# Editing a nanobody against a glyoxalase-like domain

A histidine in a loop of the target, lying near a tryptophan and a pair of aspartates, marked the site examined here. The target was a glyoxalase-like domain-containing protein from Actinomycetota, possibly a single domain of it, and the binder was a nanobody. All structures and binding outcomes were computed predictions, not experimental measurements.

Target sequence: MRFQIAVDAADPHRLADFWAAALGWAVEDHEPAVRAALEAGHADDTDVVTHNGRLAWSAAAAAVLPGSTREDSGRRLLFQAVPEAKAGKNRLHLDLSVGRDRLDAETERLTALGATVLYRVDEPAGFHVTLQDPEGNEFCVQ

Starting nanobody: QVQLQESGGGLVQPGGSLRLSCAASGTTSFYILVGWYRQAPGKERELVASINAGGRLRYAESVEGRFTISRDNVKNTLYLQMNSLKPEDTAMYYCRDVFNDSWGQGTQVTVSS

Predicted structure:
């Protein structure tokens, strides 16, 4: 069984930009599909935005590992607009493996991208930093 | 893989009604931009009705006032209520997920006396 990760968002484009940069991935280029849909009359200007100089869907964006396909599980994060705000702590989160030598540098980099540090654990038994993305979704770096 | 399955087509007399359903599987984004298209023999596929994430509706002029598109995001299902059917509505009707670039197999609607 294959899977994809979908993330409900207030701003799918903000989250796609953040997570692509955080993971060293790419924002998926939807411009050819958007342009084709507009030309065919299947979409109109309420379905489309310009983001970072390219046409994009107003209600969805994605971050992808370059060179992967939809058949490669866990290589795509789909961000999709929903009207509901986040409530409470997420029960599922990503763990980014960077290693102890890179932990401080990566935490600083992620904070500069728009993450917020919640707390840090550095003990003989283990180490990690817990952060939130720009919309408050919790994740860890370890 | 997104899969779209239409149902509810059939033979109906002029002035009658049908309700088409499209069940989507393999996606959680079947609300972004979805719609119904139709193709009569020898003609190109044309928009019948669509609905986007914000709930904005579009209808072909030839069906406005007679057809109603709606959706149930819990059931991941798109509907087309077709009233006051005319012989010129006879076509294969297709479910379209524009965001996922997917089509259903179609369901035949035939309006004849």
């Amino acid at each position: 069984m294959r899977f994809q990760i979908a993330v409900d968002a207030a701003d799918p484009h903000r989250l796609a930009d953040f997570w692509a940069a955080a993971l060293g991935w790419a924002v998926e280029d939807h411009e050819p599909a958007v342009r084709a849909a507009l030309e065919a009359g299947h979409a109109d200007d309420t379905d489309v935005v310009t983001h970072n100089g390219r046409l994009a869907w107003s209600a969805a964006a994605a971050a992808v590992l370059p060179g992967s396909t939809r058949e490669d599980s866990g290589r795509r994060l789909l961000f999709q607009a929903v009207p509901e705000a986040k409530a409470g702590k997420n029960r599922l989160h990503l763990d980014l493996s960077v290693g102890r030598d890179r932990l401080d540098a990566e935490t600083e980099r992620l904070t500069a991208l728009g993450a917020t540090v919640l707390y840090r654990v550095d003990e003989p038994a283990g180490f990690h930093v817990t952060l939130q993305d720009p919309e408050g979704n919790e994740f860890c770096v370890q | 893989q997104v899969q779209l399955q239409e149902s509810g087509g059939g033979l109906v007399q002029p002035g009658g009604s049908l309700r088409l359903s499209c069940a989507a599987s393999g996606t959680t984004s079947f609300y972004i931009l979805v719609g119904w298209y139709r193709q009569a023999p020898g003609k190109e596929r044309e928009l019948v009705a669509s609905i986007n994430a914000g709930g904005r509706l579009r209808y072909a002029e030839s069906v406005e006032g007679r057809f109603t598109i709606s959706r149930d995001n819990v059931k991941n299902t798109l509907y087309l209520q077709m009233n006051s059917l005319k012989p010129e509505d006879t076509a294969m009707y297709y479910c379209r997920d524009v965001f996922n670039d997917s089509w259903g197999q179609g369901t035949q609607v035939t309006v004849s006396s």

Residues were numbered sequentially along each chain, not by an antibody scheme. Each step edited the nanobody and was compared with the parent sequence, the best design up to that point. CDR1, CDR2 and CDR3 denote its binding loops.

## Phenylalanine in place of Tyr31, proline in place of Phe99

Tyr31 in CDR1 lay against target Gln80 and hydrogen-bonded to the Ala81 backbone, while Phe99 in CDR3 rested on target Trp57, Ala60 and Leu78. Against the parent sequence, this pair likely lost heavily on binding and was discarded. No reliable complex emerged. Proline offers no aromatic face and constrains the backbone, which may have spoiled the hydrophobic contact.

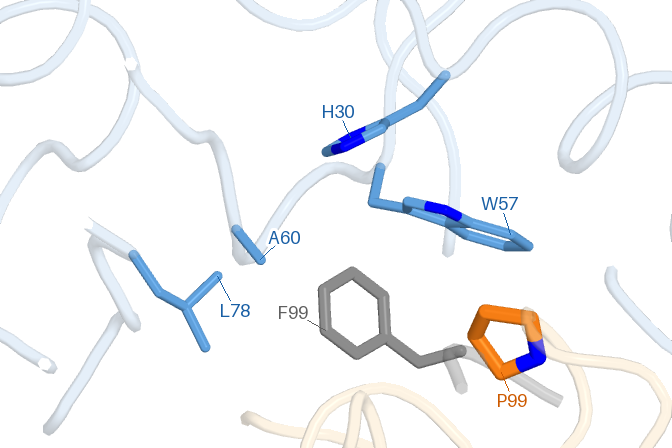
Proline in place of Phe99 near target His30, Trp57, Ala60 and Leu78, with the old side chain gray, the new one orange and target residues blue. Throughout, dashed lines are the polar contacts of just the one model drawn; the discussion ignores those that don't recur across predictions.

## Tyrosine in place of Ser29, arginine in place of Leu33

Within CDR1, Ser29 grazed target Leu78 and Gln80, and Leu33 lay against target Ala43 and Asp47. Our calculations indicated that these edits favored complex formation, and both were kept. Tyr29 settled onto Leu78 and Gln80. Arg33 formed salt bridges with target Asp44 and Asp47 and a hydrogen bond to Thr46, while binder Arg56 lost its bridge to Asp44. A positive charge plausibly suited this acidic patch better than leucine, although either edit could have contributed.

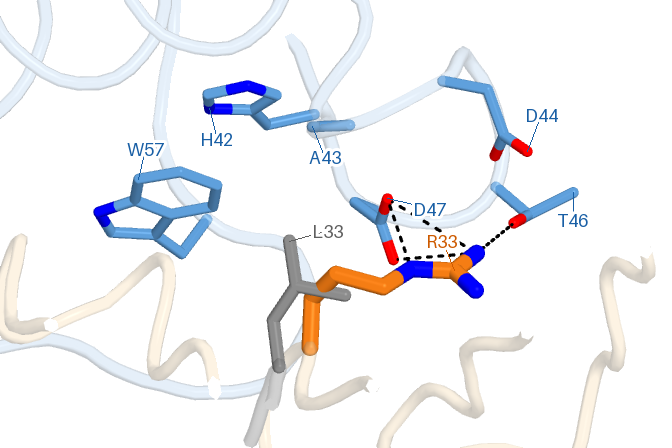
Arginine in place of Leu33 near target Asp44, Thr46 and Asp47.

## Tryptophan in place of Tyr29, histidine in place of Arg33

Tyr29 covered target Leu78 and Gln80, and Arg33 paired with the target aspartates. Once these edits were introduced, the predicted interaction weakened sharply, and neither was retained. The binder's placement became uncertain. Histidine, shorter and mostly uncharged, probably could not sustain the salt bridges.

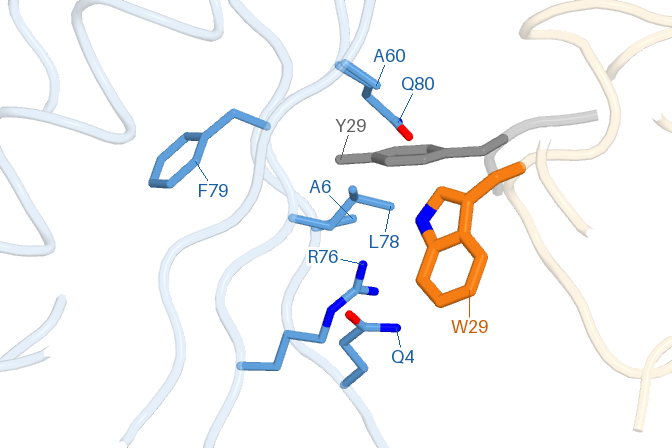
Tryptophan in place of Tyr29 near target Ala60, Leu78 and Gln80.

## Alanine in place of Arg33, glutamine in place of Arg58 and Arg96, isoleucine in place of Val98

Arg33 and Arg58 both paired with target Asp44, and Arg58 also bonded to the target's Gly41 backbone. Arg96 hydrogen-bonded to target His42, and Val98 touched His42 and Trp57. The variant likely lost to the parent sequence by a wide margin on binding and was dropped. It had no dependable binding geometry, perhaps because so much positive charge had been removed near an acidic surface.

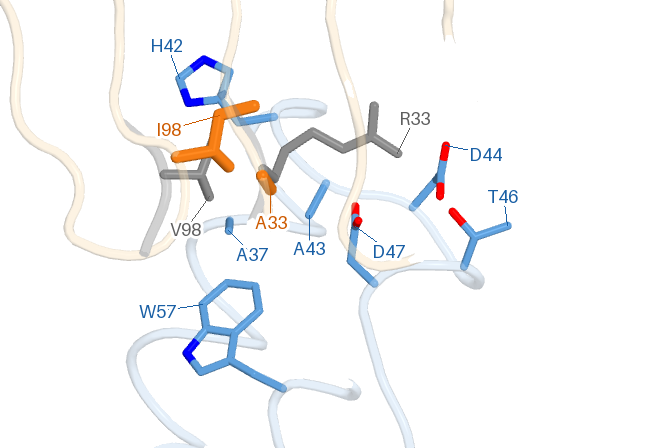
Alanine in place of Arg33 and isoleucine in place of Val98, overlaid on the parent's pose near target His42, Asp44, Asp47 and Trp57.

## Arginine in place of Thr28, tyrosine in place of Arg58

Thr28 only brushed target Gln80, whereas Arg58 in CDR2 held target Gly41 and Asp44. Calculations indicated that the pair strongly disfavored complex formation, so the parent sequence stood. Arg28 remained marginal, and Tyr58 found no stable partner. The binder shifted, bringing its Phe30 onto target Ala59, Ala60 and Gln80 as its Tyr29 and Tyr31 left Gln80. Losing the polar anchor at position 58 may have allowed this movement.

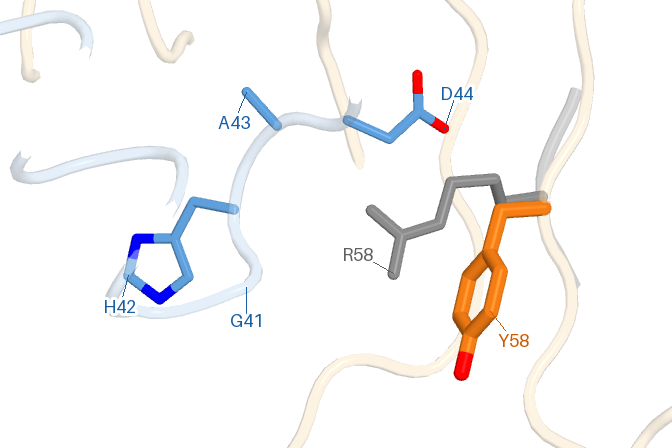
Tyrosine in place of Arg58 near target Gly41, His42 and Asp44.

## Methionine in place of Asn52, threonine in place of Arg56

In CDR2, Asn52 hydrogen-bonded to target Thr46 and Asp47, and Arg56 leaned on Thr46. With these edits, the modelled interaction weakened greatly, and both were set aside. No convincing complex was obtained. Methionine cannot reproduce the hydrogen bonds of an amide, which offered one possible explanation.

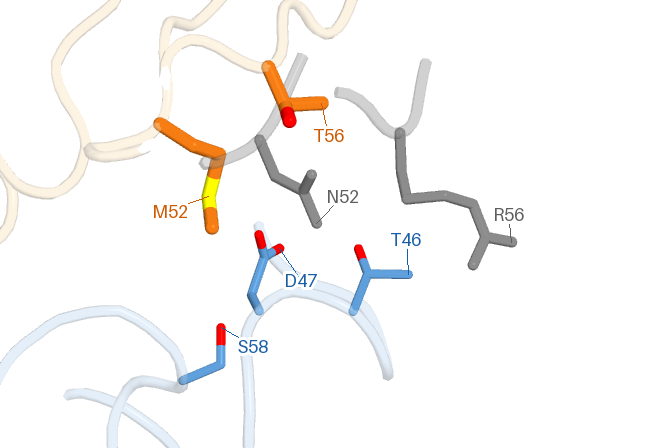
Methionine in place of Asn52 and threonine in place of Arg56 near target Thr46, Asp47 and Ser58.

## Leucine in place of Tyr29 and Ala53, asparagine in place of Tyr31, alanine in place of Arg33

Both tyrosines lay on target Gln80, Arg33 engaged the target aspartates, and Ala53 skimmed target Ala59. Against the parent sequence, this set likely lost badly on binding and was abandoned. Its orientation was unresolved. The missing salt bridges were a plausible cause, but the edits could not be separated.

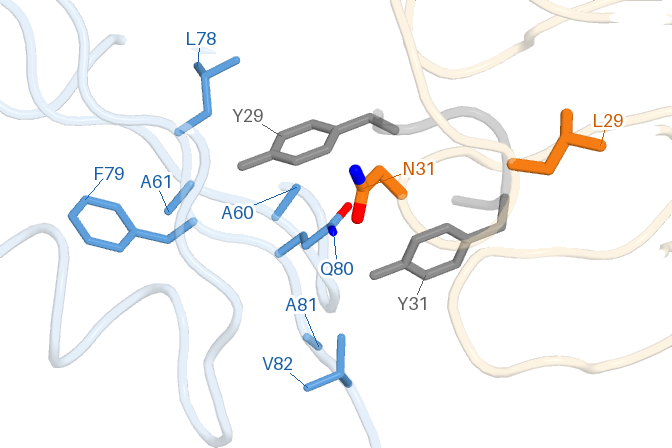
Asparagine in place of Tyr31 and leucine in place of Tyr29, overlaid on the parent's pose near target Leu78, Gln80 and Ala81.

## Serine in place of Thr28, glycine in place of Tyr31, valine in place of Ile32, lysine in place of Gly54

Thr28 grazed target Gln80, Tyr31 contacted target Gln80 and Ala81, and Gly54 had no stable partner. Ile32 had rested on target Ala59 in the starting complex. Our calculations indicated that the combination favored complex formation, and it became the parent sequence.

Ser28 hydrogen-bonded to Gln80, and Val32 lay against target Trp57, while Gly31 and Lys54 made no lasting contact. Binder Tyr29 left target Leu78 and bonded to the Ala59 backbone, and binder Phe99 regained Leu78. Smaller side chains may have let CDR1 settle more comfortably.

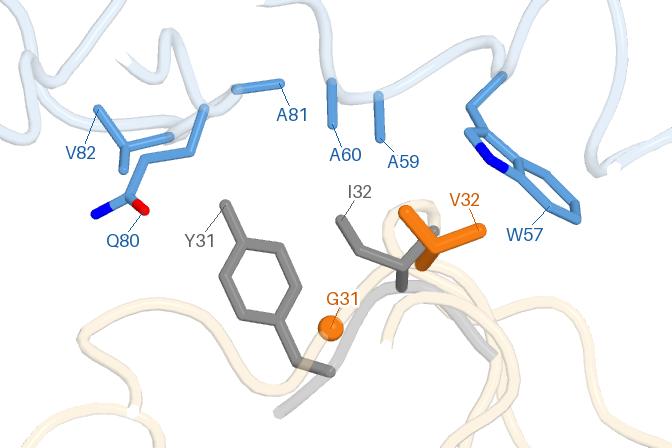
Valine in place of Ile32 and glycine in place of Tyr31 near target Trp57, Ala59, Gln80 and Ala81.

## Histidine in place of Arg33, leucine in place of Asn52 and Arg96, tyrosine in place of Phe99

Arg33 and Asn52 shared target Thr46 and Asp47, Arg96 bonded to target His42, and Phe99 sat among target His30, Trp57, Ala60 and Leu78. Once the edits were introduced, the computed interaction weakened severely, and they were rejected. No trustworthy complex remained, possibly because the polar network around Asp47 had been dismantled.

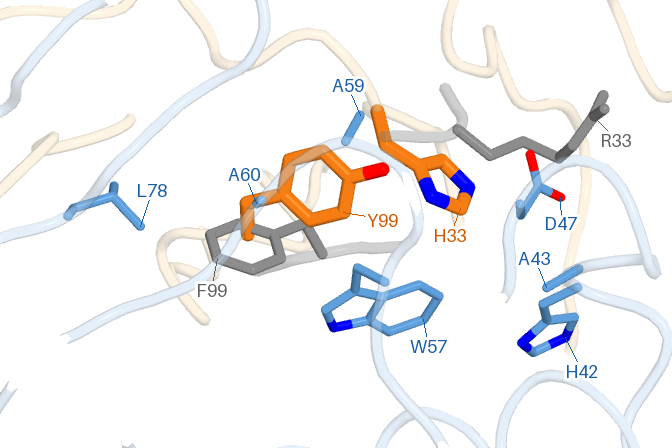
Tyrosine in place of Phe99 and histidine in place of Arg33 near target Asp47, Trp57, Ala60 and Leu78.

## Methionine in place of Arg33, serine in place of Arg96

Arg33 bridged target Asp44 and Asp47, and Arg96 reached target His42. This pair likely fell far behind the parent sequence on binding and was not kept. The binder could not be placed reliably. Methionine offers length without charge, so reach alone was probably insufficient.

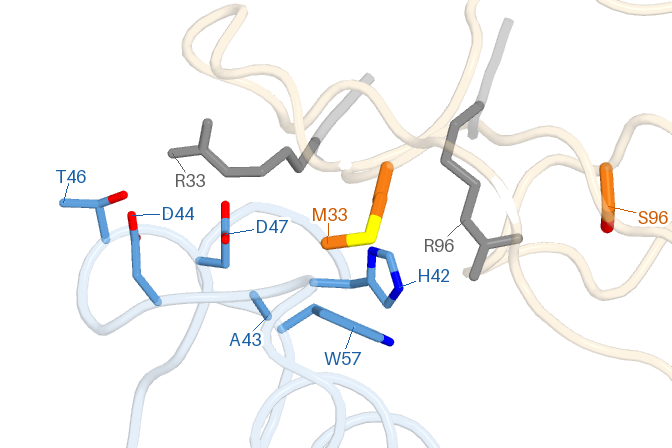
Methionine in place of Arg33 and serine in place of Arg96 near target His42, Asp44 and Asp47.

## Phenylalanine in place of Tyr29, histidine in place of Arg33

Tyr29 bonded to the target's Ala59 backbone and lay on Ala60 and Gln80, while Arg33 held the target aspartates. Calculations indicated that the edits strongly disfavored complex formation, leaving the parent sequence unchanged. The arrangement was again uncertain. Since position 29 kept its ring and lost only a hydroxyl, suspicion fell mainly on the missing arginine.

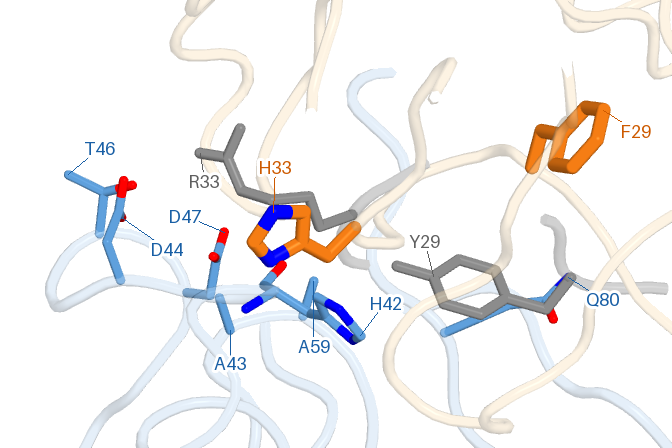
Histidine in place of Arg33 and phenylalanine in place of Tyr29, overlaid on the parent's pose near target Asp44, Asp47, Ala59 and Gln80.

## Threonine in place of Arg33, glutamine in place of Arg58

Arg33 engaged target Asp44, Thr46 and Asp47, whereas Arg58 now only skirted target Gly41 and Asp44. With this pair, the predicted interaction became far weaker, and neither edit survived. No credible complex formed. Neutral polar side chains apparently could not substitute for charge beside the aspartates.

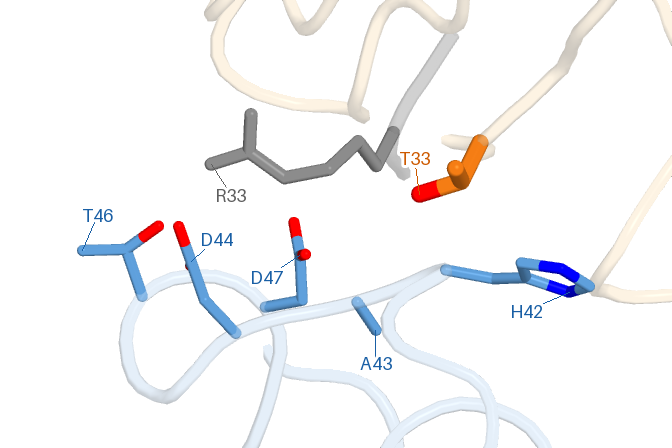
Threonine in place of Arg33 near target Asp44, Thr46 and Asp47.

## Serine in place of Tyr29, isoleucine in place of Val98

Tyr29 contacted target Ala59, Ala60 and Gln80, and Val98 touched target His42 and Trp57. Against the parent sequence, the variant likely lost substantially on binding and was discarded. Ser29 hydrogen-bonded to Gln80 and Ile98 kept the valine's partners, but binder Arg33, Asn52 and Arg56 each lost a contact with target Thr46. The bulkier isoleucine may have nudged the binder away from that residue, though this edit was not isolated.

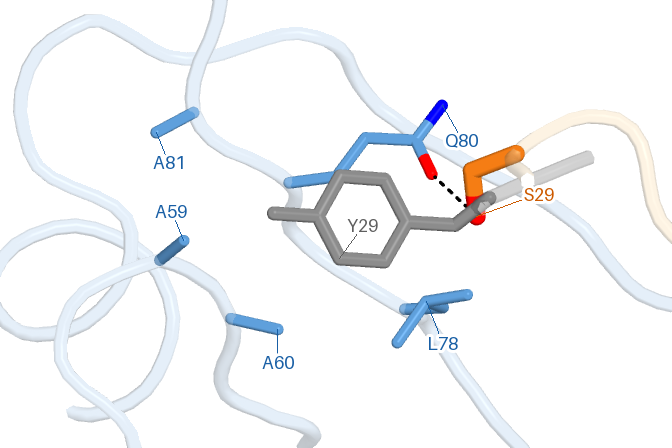
Serine in place of Tyr29 near target Ala59, Ala60 and Gln80.

## Histidine in place of Tyr29, tyrosine in place of Arg33 and Phe99, methionine in place of Val98

Tyr29 lay by target Gln80, Arg33 paired with the target aspartates, and Val98 and Phe99 both touched target Trp57. Our calculations indicated that this set heavily disfavored complex formation, and it went no further. No well-defined complex resulted. Lost charge and crowding around Trp57 were both possible causes.

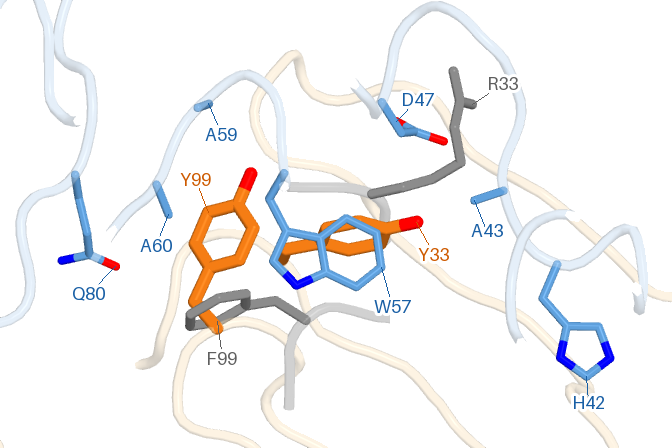
Tyrosine in place of Phe99 and Arg33 near target Asp47, Trp57 and Ala60.

## Isoleucine in place of Tyr29 and Val32

Tyr29 spanned target Ala59, Ala60 and Gln80, and Val32 rested on target Trp57. Once both isoleucines were introduced, the modelled interaction weakened drastically, so the parent sequence was retained. The binder had no reliable position. The contacts did not explain this, as earlier parents had accommodated Ile32.

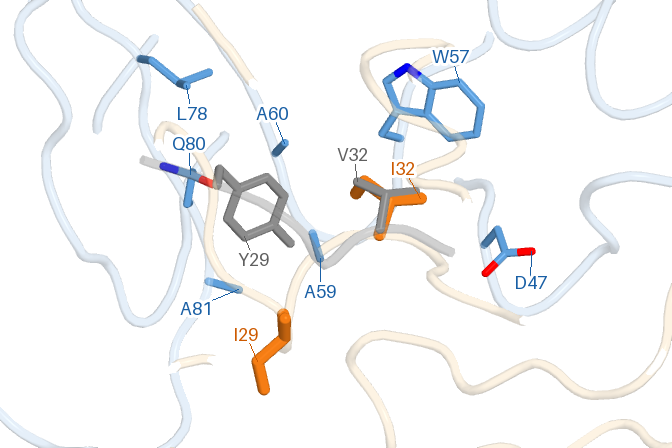
Isoleucine in place of Val32 and Tyr29 near target Trp57, Ala59, Ala60 and Gln80.

## Leucine in place of Tyr29, tyrosine in place of Arg96

Tyr29 bonded to the target's Ala59 backbone and covered Ala60 and Gln80, while Arg96 hydrogen-bonded to target His42. Against the parent sequence, this pair likely won on binding and was adopted.

Leu29 made no lasting contact, but neighboring Phe30 reached target Pro83. Tyr96 lay against His42, which gained a hydrogen bond from binder Tyr37, while binder Asn52 lost its bond to the target's Thr46 backbone. Aromatic packing around the histidine and a repositioned CDR1 may both have helped.

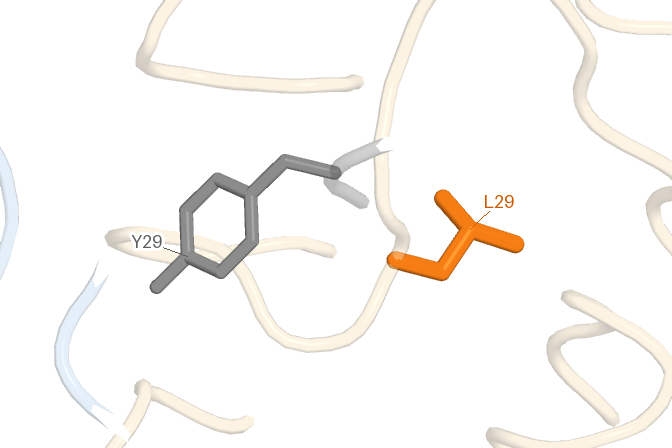
Leucine in place of Tyr29, with the old binder overlaid on the new pose and no target residue near enough to draw.

## The resulting design

The last variant was the best overall, with a confidently modelled interface and far better predicted binding than the start. It carried Ser28, Leu29, Gly31, Val32, Arg33, Lys54 and Tyr96.

Final nanobody: QVQLQESGGGLVQPGGSLRLSCAASGTSLFGVRVGWYRQAPGKERELVASINAKGRLRYAESVEGRFTISRDNVKNTLYLQMNSLKPEDTAMYYCYDVFNDSWGQGTQVTVSS

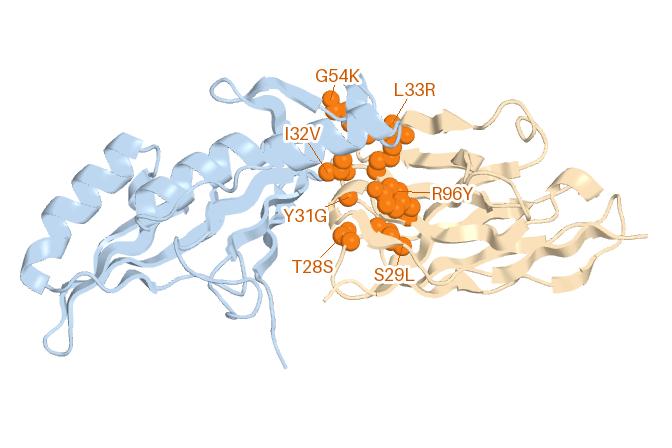
The whole final complex, with the target pale blue, the binder pale orange and side chains that differed from the start as orange spheres.

## What the predictions favored

At target Asp44, Thr46 and Asp47, the predictions favored arginine at binder position 33, supported by a hydrogen-bonding Asn52, with binder Arg58 reaching the target's Gly41 backbone. Around target His42, they favored the binder's aromatic Tyr37, Tyr96 and Trp103, together with compact Val98. Target Trp57 was best served by binder Val32, Val98 and Phe99, the last also covering target His30, Ala60 and Leu78. Binder Phe30 added hydrophobic contact with target Val82 and Pro83, while positions 29 and 31 did not need aromatic rings.

The clearest thing to avoid was loss of Arg33, since every variant that replaced it lacked a reliable predicted complex. Replacing Asn52, Arg58 or Phe99, or enlarging Val98, also accompanied much weaker predicted binding. Because edits always came in groups, each of these preferences remained an inference.